Designing a nanobody against a PadR transcription regulator

Our target is a bacterial protein containing the N-terminal domain of a PadR transcription regulator. The site we are looking at brings together loops, strands and parts of helices.

Here is the target: MTQRHGFIGEFEQMVLLAVLQLGTAAYGPDISDELEQKANRRVSRGALYSSLDRLKHKGFLRWEIEGATSERGGHPKRRFEVTPAGLKALRAAHQALANLTAGLEEVLG

And here is our starting binder, a 124-residue nanobody: QVQLQESGGGLVQAGESLRLSCAASGGTSSINAMGWFRQAPGKEREFVASISFVRETTYAMDFVKGRFTISRDNSKNTLYLQMNSLKPEDTAVYYCAALNPSVTFGSADFYDYWGQGTQVTVSS

The predicted pose of the binder on its target:
Amino acid sequence: MTQRHGFIGEFEQMVLLAVLQLGTAAYGPDISDELEQKANRRVSRGALYSSLDRLKHKGFLRWEIEGATSERGGHPKRRFEVTPAGLKALRAAHQALANLTAGLEEVLG
Amino acid sequence: QVQLQESGGGLVQAGESLRLSCAASGGTSSINAMGWFRQAPGKEREFVASISFVRETTYAMDFVKGRFTISRDNSKNTLYLQMNSLKPEDTAVYYCAALNPSVTFGSADFYDYWGQGTQVTVSS
């Protein structure tokens, strides 16, 4: 389902935030570690990659394949990056939460 | 307004080293992260390495990891790229770029300020 207002789910927001936190070093294992360390979200490899694929399909994430050449061997890996559309969607979600949490600091901390 | 000027490029043989510099001037207090990009003939501009001043972190792409080191002169608003063990495929124009957020990006689209570039040519 495509939505024009940049909808992203709660876990998808966390994934995008983890990618942003890693900056230019956002590989799958690092994204997984960031989610666990910063958000206490332990995720299976399959669940993480499914979410990354959905975010790419929505236009909020992209990646480049890095690694092995045919001569040297090794393993290709994907380096993930939030797109401008993804950042815009994330900003909108962040602002909506900020608006809803305004004045609730005593309850929420 | 922020201005960036690269220097230190040149012609070298494979296996040799170069050190690129990027001097920042103008409203440099608004710069919290910087990066190096390169563009080979007929190719798109490619991310090389980044540094966040506020987070005190660095990153270099795998194709240069172990060979290139990004660093900053704490007192002079100068960014460096130490390039060791240069290869012919490193031949490109190298660009310094800067941005206000402390988070770094590999996409050129996010960088607000750019230098004019310095040519690095590595002969075999």
């Amino acid at each position: 389902m495509t939505q024009r207002h940049g909808f992203i789910g709660e876990f998808e927001q966390m994934v995008l935030l983890a990618v942003l936190q890693l900056g230019t070093a956002a590989y799958g294992p690092d994204i997984s570690d960031e989610l666990e360390q910063k958000a206490n979200r332990r995720v299976s490899r399959g669940a993480l990659y499914s979410s990354l694929d959905r975010l790419k399909h929505k236009g909020f994430l992209r990646w480049e394949i890095e690694g092995a050449t045919s001569e040297r061997g090794g393993h290709p890996k994907r380096r993930f990056e939030v797109t401008p559309a993804g950042l815009k969607a994330l900003r909108a979600a962040h602002q909506a939460l900020a608006n809803l949490t305004a004045g609730l600091e005593e309850v929420l901390g | 307004q922020v201005q960036l000027q690269e220097s230190g490029g040149g012609l070298v043989q494979a296996g040799e080293s170069l050190r690129l510099s990027c001097a920042a001037s103008g409203g440099t207090s608004s710069i919290n992260a910087m990066g190096w990009f390169r563009q080979a003939p007929g190719k798109e501009r490619e991310f090389v390495a980044s540094i966040s001043f506020v987070r005190e972190t660095t990153y270099a792409m795998d194709f240069v990891k172990g060979r290139f080191t990004i660093s900053r002169d704490n007192s002079k608003n100068t960014l460096y790229l130490q390039m060791n063990s240069l290869k012919p495929e490193d031949t490109a124009v190298y660009y310094c770029a800067a941005l206000n957020p402390s988070v770094t990006f590999g996409s050129a689209d996010f960088y607000d300020y750019w230098g004019q570039g310095t040519q690095v040519t590595v002969s075999s």

All the structures and binding effects we discuss are computed, and none is measured. Numbering runs sequentially along each chain, with no antibody scheme.

At the start, the binder's F47, S50, Y59 and T104 gather around T24, in a target loop. The binder's CDR3 also reaches the target's L20, its strand residues R62 and E81, and a patch around its P84. We make each mutant from the best design so far and compare it with that design.

1. For binding to the target, V103Y is predicted to be harmful. This CDR3 valine rests against the target's L20, and with tyrosine there is no reliable pose. Perhaps the ring is too bulky here. We keep valine.

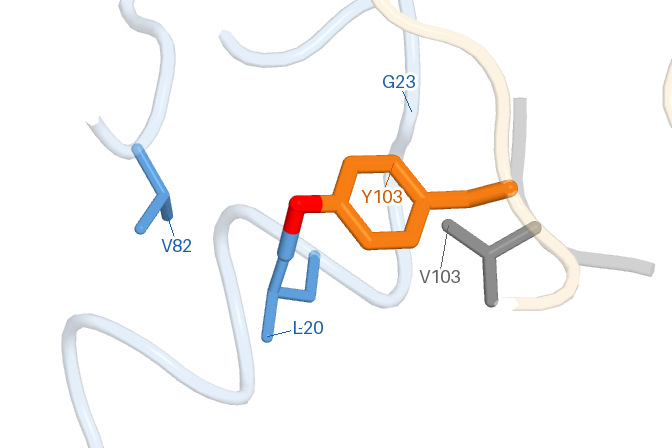
V103Y, with the old side chain in gray, the new one in orange, and target residues L20, G23 and V82 in blue. Only one of the repeated predictions is pictured each time, with dashes for its possible hydrogen bonds; only those that persist from model to model count as bonds in the text.

2. When you put T104K into the binder, predicted affinity falls. The CDR3 threonine hydrogen-bonds to the target's T24, whereas the mutant cannot be placed with confidence. A long, charged lysine probably suits that close polar contact poorly, and threonine stays.

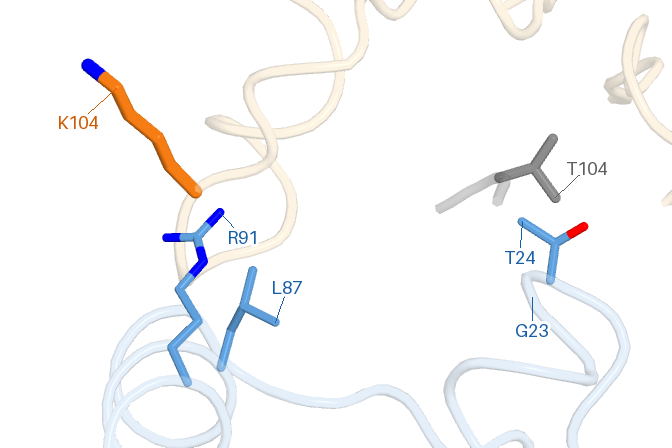
T104K, laid onto the earlier pose, with target residues G23, T24, L87 and R91.

3. Mutant S50N, modelled against the target, shows a large gain in affinity. In CDR2, asparagine hydrogen-bonds to the target's T24 just as serine does, and elsewhere the binder's D109 gains a salt bridge with the target's R62. The longer amide may let the whole binder sit more favorably. We carry N50 forward.

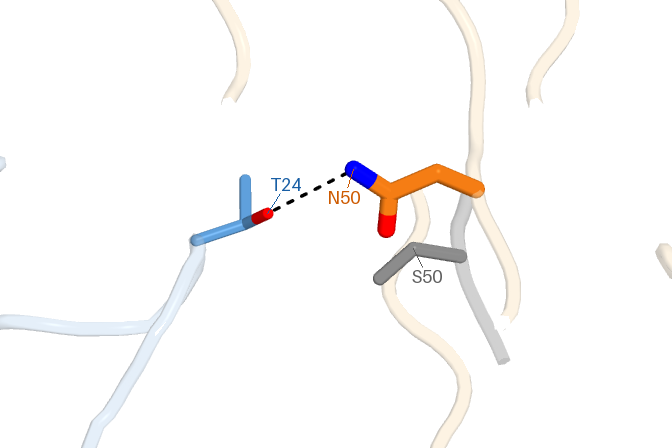
S50N beside target residue T24.

4. Together, R55T, S107Q and D109E seem to hurt predicted binding. In CDR2, position 55 loses its hydrogen bonds to the target's Q21. In CDR3, Q107 bonds to the target's E81 and V82 backbone but only leans on its R62, while E109 gives up the salt bridge and lies against the target's P84. Those lost polar links may outweigh the new contacts. We keep none of these edits.

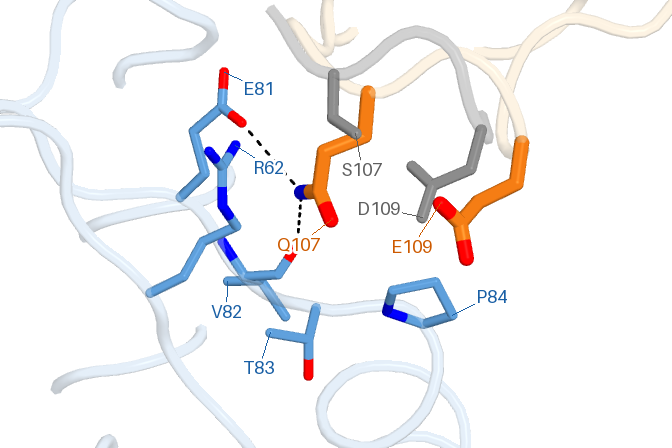
S107Q and D109E with target residues R62, E81, V82 and P84.

5. After R55K, Y59W and V103P, the modelled interface is plausibly far less stable. The original residues touch the target at Q21, around T24 and at L20, respectively, and the mutant finds no convincing pose. Tryptophan might crowd its neighbors, or proline might bend CDR3, but we cannot single out a cause. We drop all three.

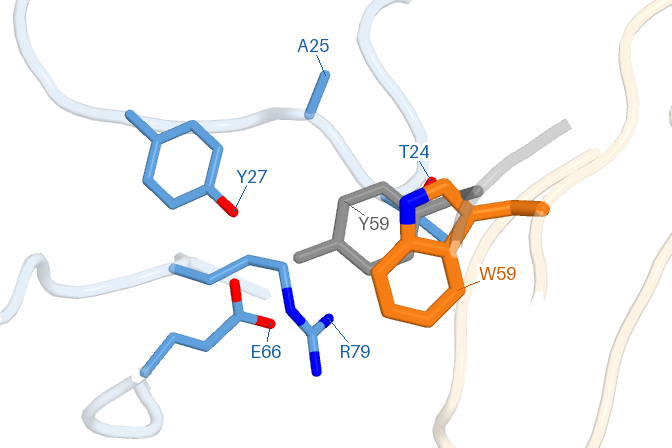
Y59W with target residues T24, A25, Y27, E66 and R79.

6. After Y59D, F105V and G106Y, the binder is expected to bind more loosely. Its D59 bonds to the target's T24 but lacks the ring's broader packing, and its V105 only grazes the target's L20 and E81. The binder's Y106 makes new contacts, yet the pose shifts and N50 loses its bond to the target. New contacts apparently need not repay what is displaced, and we discard this mutant.

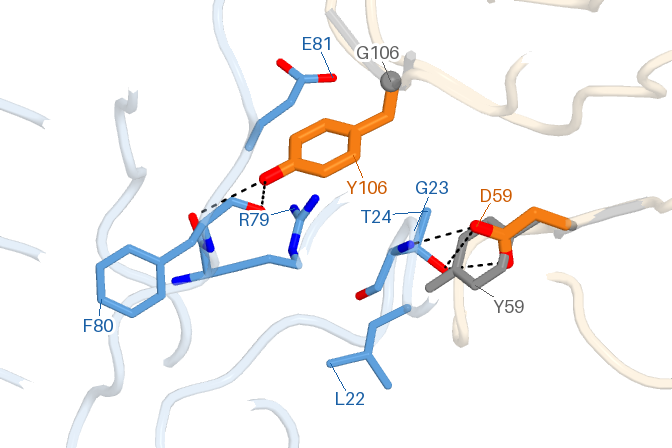
Y59D and G106Y, with the old binder laid onto the new pose, near target residues G23, T24, R79, F80 and E81.

7. For binding, Y59S is predicted to be very harmful. This CDR2 tyrosine lies against the target's T24, A25 and R79 and hydrogen-bonds to its Y27 and E66. Serine gives no dependable pose, presumably because it keeps a hydroxyl but loses the ring's reach and surface. We set it aside.

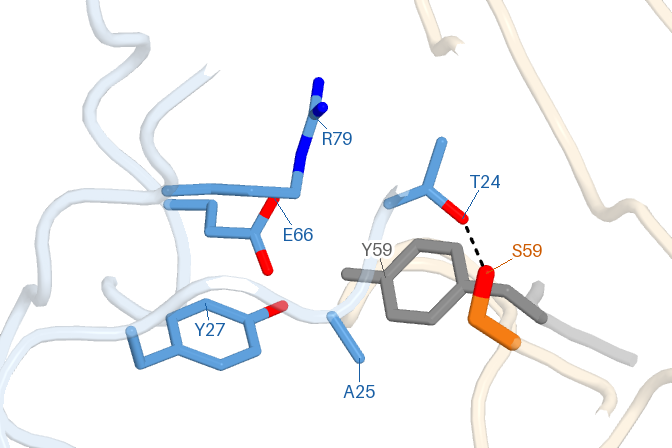
Y59S with target residues T24, A25, Y27, E66 and R79.

8. When you put Y59H into the binder, computed affinity falls. Histidine touches the target's T24 and A25 and bonds to T24, but no longer meets its Y27, E66 or R79. The binder's R55 and T104 each lose a hydrogen bond, although its D62 gains a salt bridge with the target's K77. The smaller, more polar ring seems an incomplete substitute, and we pass on it.

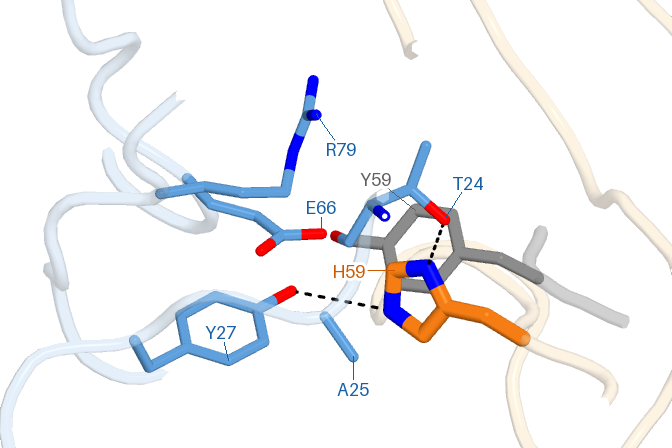
Y59H with target residues T24, A25, Y27, E66 and R79.

9. Mutant F110V, modelled against the target, shows a large loss in affinity. The CDR3 phenylalanine covers the target's T83 and P84, and with valine the binder's placement becomes uncertain. Aromatic rings pack well against proline, and valine is probably too short to do that job. We leave it behind.

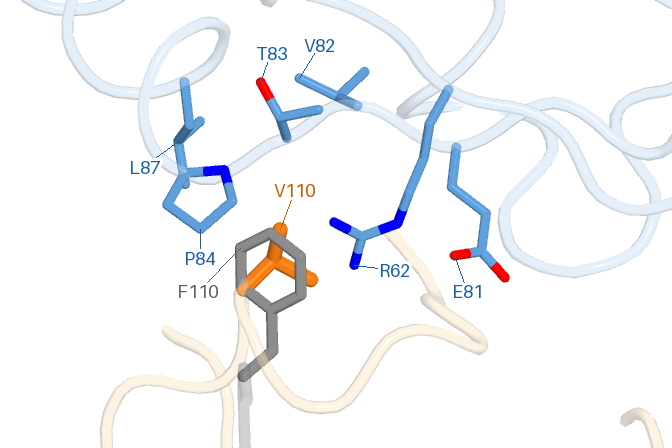
F110V with target residues T83, P84 and L87.

10. The Y59F edit seems to help predicted binding. Phenylalanine keeps the packing against the target's T24, A25 and R79 while giving up the hydrogen bonds to its Y27 and E66. So the ring appears to be what counts, and the hydroxyl's bonds may not repay the cost of taking it out of water. F59 joins the best design so far.

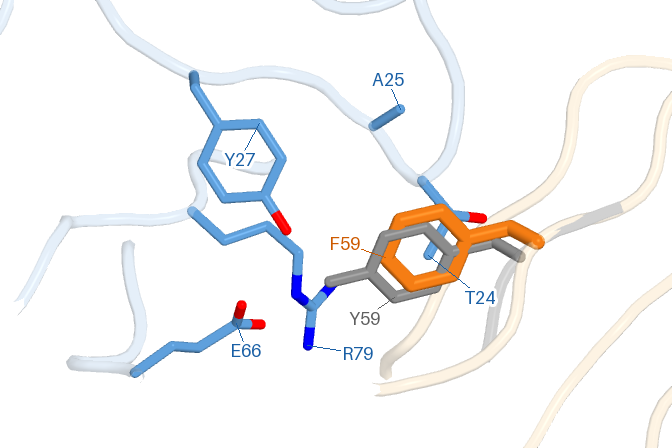
Y59F with target residues T24, A25, Y27, E66 and R79.

11. The modelled interface after G106A is plausibly as stable as before. This CDR3 position bonds to the target's E81 through its backbone, which alanine does too. The methyl group seems to be tolerated, but with no clear gain we continue from the glycine design.

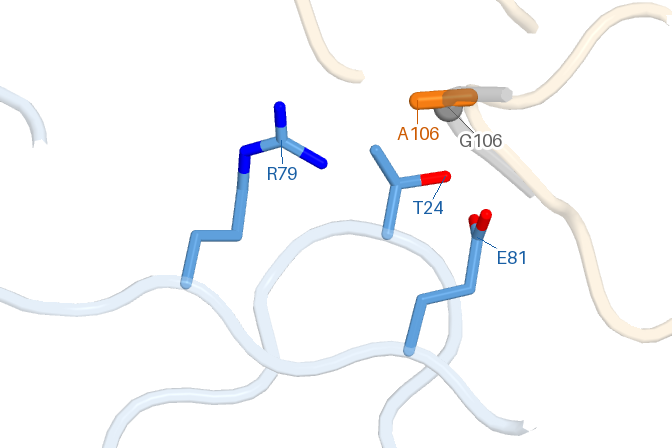
G106A with target residues T24, R79 and E81.

12. After N50Q, the binder is expected to bind far more loosely. Asparagine hydrogen-bonds to the target's T24, while glutamine yields no trustworthy pose. The same amide now sits one carbon farther out, which suggests that reach matters as much as chemistry. We keep asparagine.

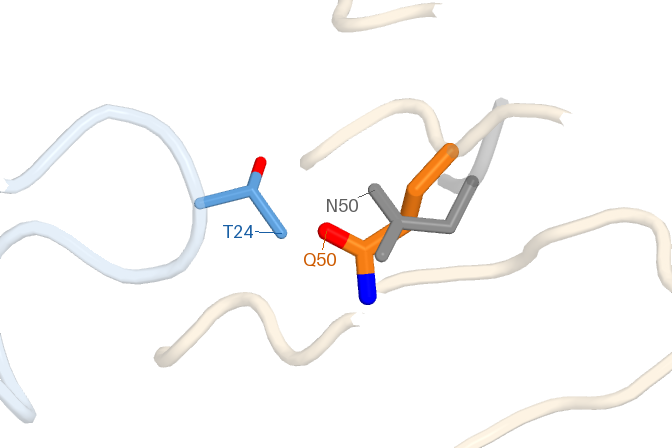
N50Q beside target residue T24.

13. For binding, F59L is predicted to be very harmful. The ring spans the target's T24, A25 and R79, and with leucine we get no reliable complex. Being hydrophobic is apparently not enough, and this surface seems to want a flat aromatic face. Phenylalanine stays.

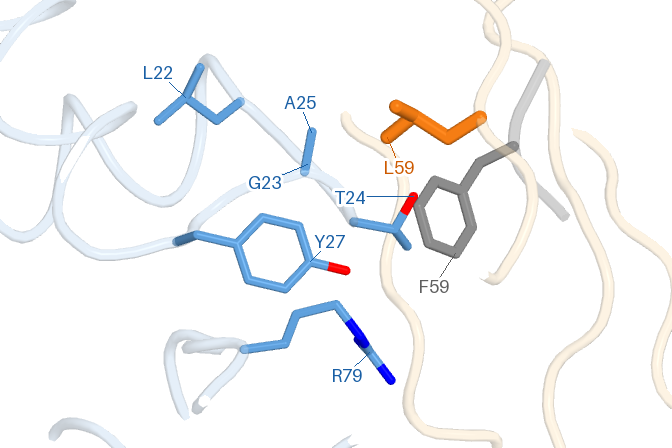
F59L with target residues T24, A25, Y27 and R79.

14. When you put N50Y, S107T and F110W into the binder, predicted affinity falls sharply. The old residues engage the target's T24, its R62 and E81, and its T83 and P84, respectively, and the mutant has no clear placement. Every edit adds bulk, so crowding is plausible, though we cannot say where. None goes forward.

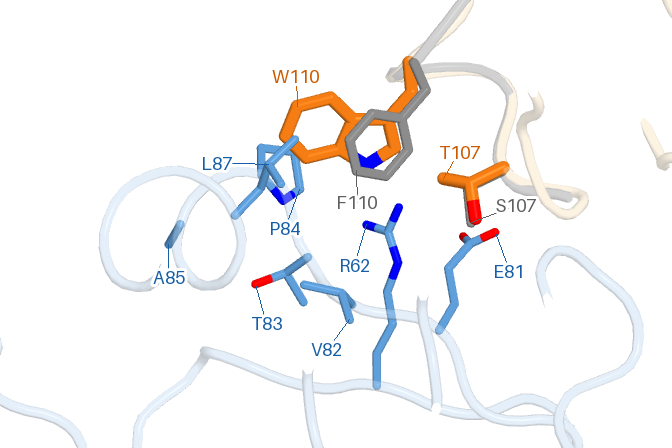
F110W and S107T, laid onto the earlier pose, with target residues R62, E81, T83 and P84.

15. Mutant F105N, modelled against the target, shows a large loss in affinity. This CDR3 ring presses against the target's L20 and E81, and asparagine leaves the pose unresolved. A small polar amide probably cannot replace that broad packing surface, so we retain F105.

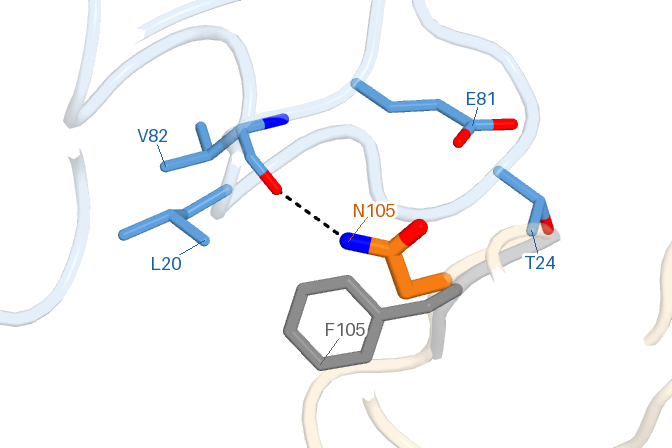
F105N with target residues L20, T24, E81 and V82.

16. The S107K edit seems to hurt predicted binding badly. Serine hydrogen-bonds to both R62 and E81 on the target, and lysine gives no convincing pose. You might expect lysine to welcome the glutamate, but it may be too long, and the arginine may repel it. Serine stays.

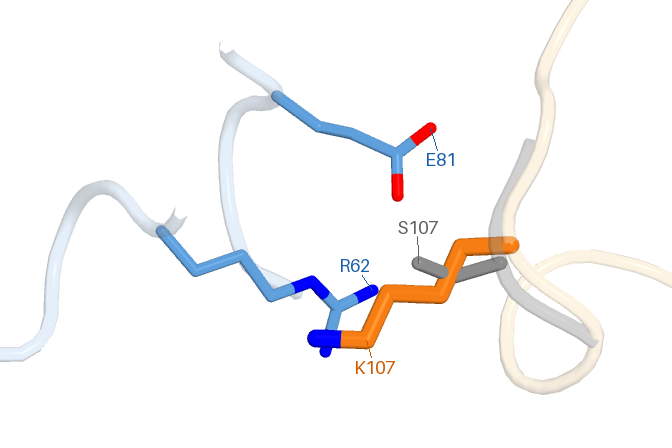
S107K, laid onto the earlier pose, with target residues R62 and E81.

17. After E56R, G106A and F110Y, the modelled interface is plausibly more stable. Position 56, in CDR2, makes no lasting target contact before or after, and A106 keeps its backbone bond to the target's E81. The binder's Y110 still rests on the target's P84 and adds hydrogen bonds to the backbone of its V82 and T83. Those bonds are a tempting explanation, especially as G106A alone changes little, but we cannot separate F110Y from its companions. We keep all three.

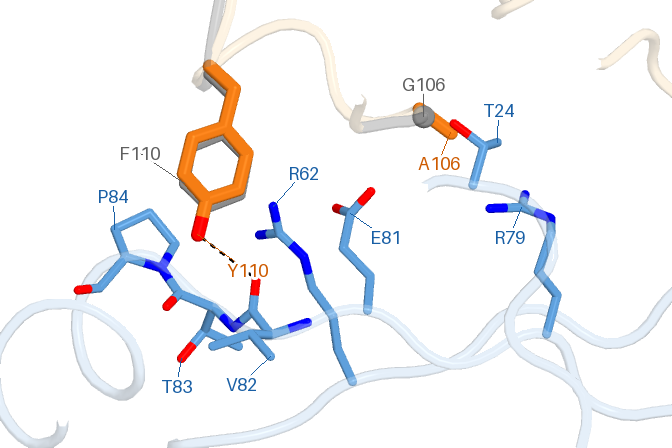
F110Y and G106A with target residues E81, V82, T83 and P84.

That gives us our best design overall, carrying S50N, E56R, Y59F, G106A and F110Y, and predicted to bind far better than the start.

Here is its sequence: QVQLQESGGGLVQAGESLRLSCAASGGTSSINAMGWFRQAPGKEREFVANISFVRRTTFAMDFVKGRFTISRDNSKNTLYLQMNSLKPEDTAVYYCAALNPSVTFASADYYDYWGQGTQVTVSS

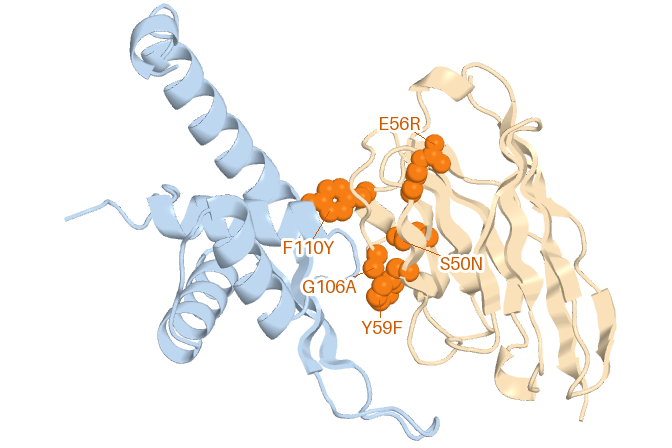
The whole final complex, with the target in pale blue, the binder in pale orange, and side chains that differ from the start as orange spheres.

So what does this target want? Around its T24 loop, the predictions favor asparagine at binder position 50, a phenylalanine ring at 59 and a hydrogen-bonding threonine at 104. Near its L20, they favor phenylalanine at binder position 105 and valine over tyrosine at 103.

Along the target's strands, they favor glycine or alanine at binder position 106 and a small, polar serine at 107. At binder position 110 they favor an aromatic ring against the target's P84, with tyrosine in the best combination. The binder's R55 and D109 add polar links to the target's Q21 and R62, though neither is tested alone.

Finally, the predictions argue against lengthening the side chain at binder position 50, putting lysine at 104 or 107, or removing the rings at 59, 105 and 110.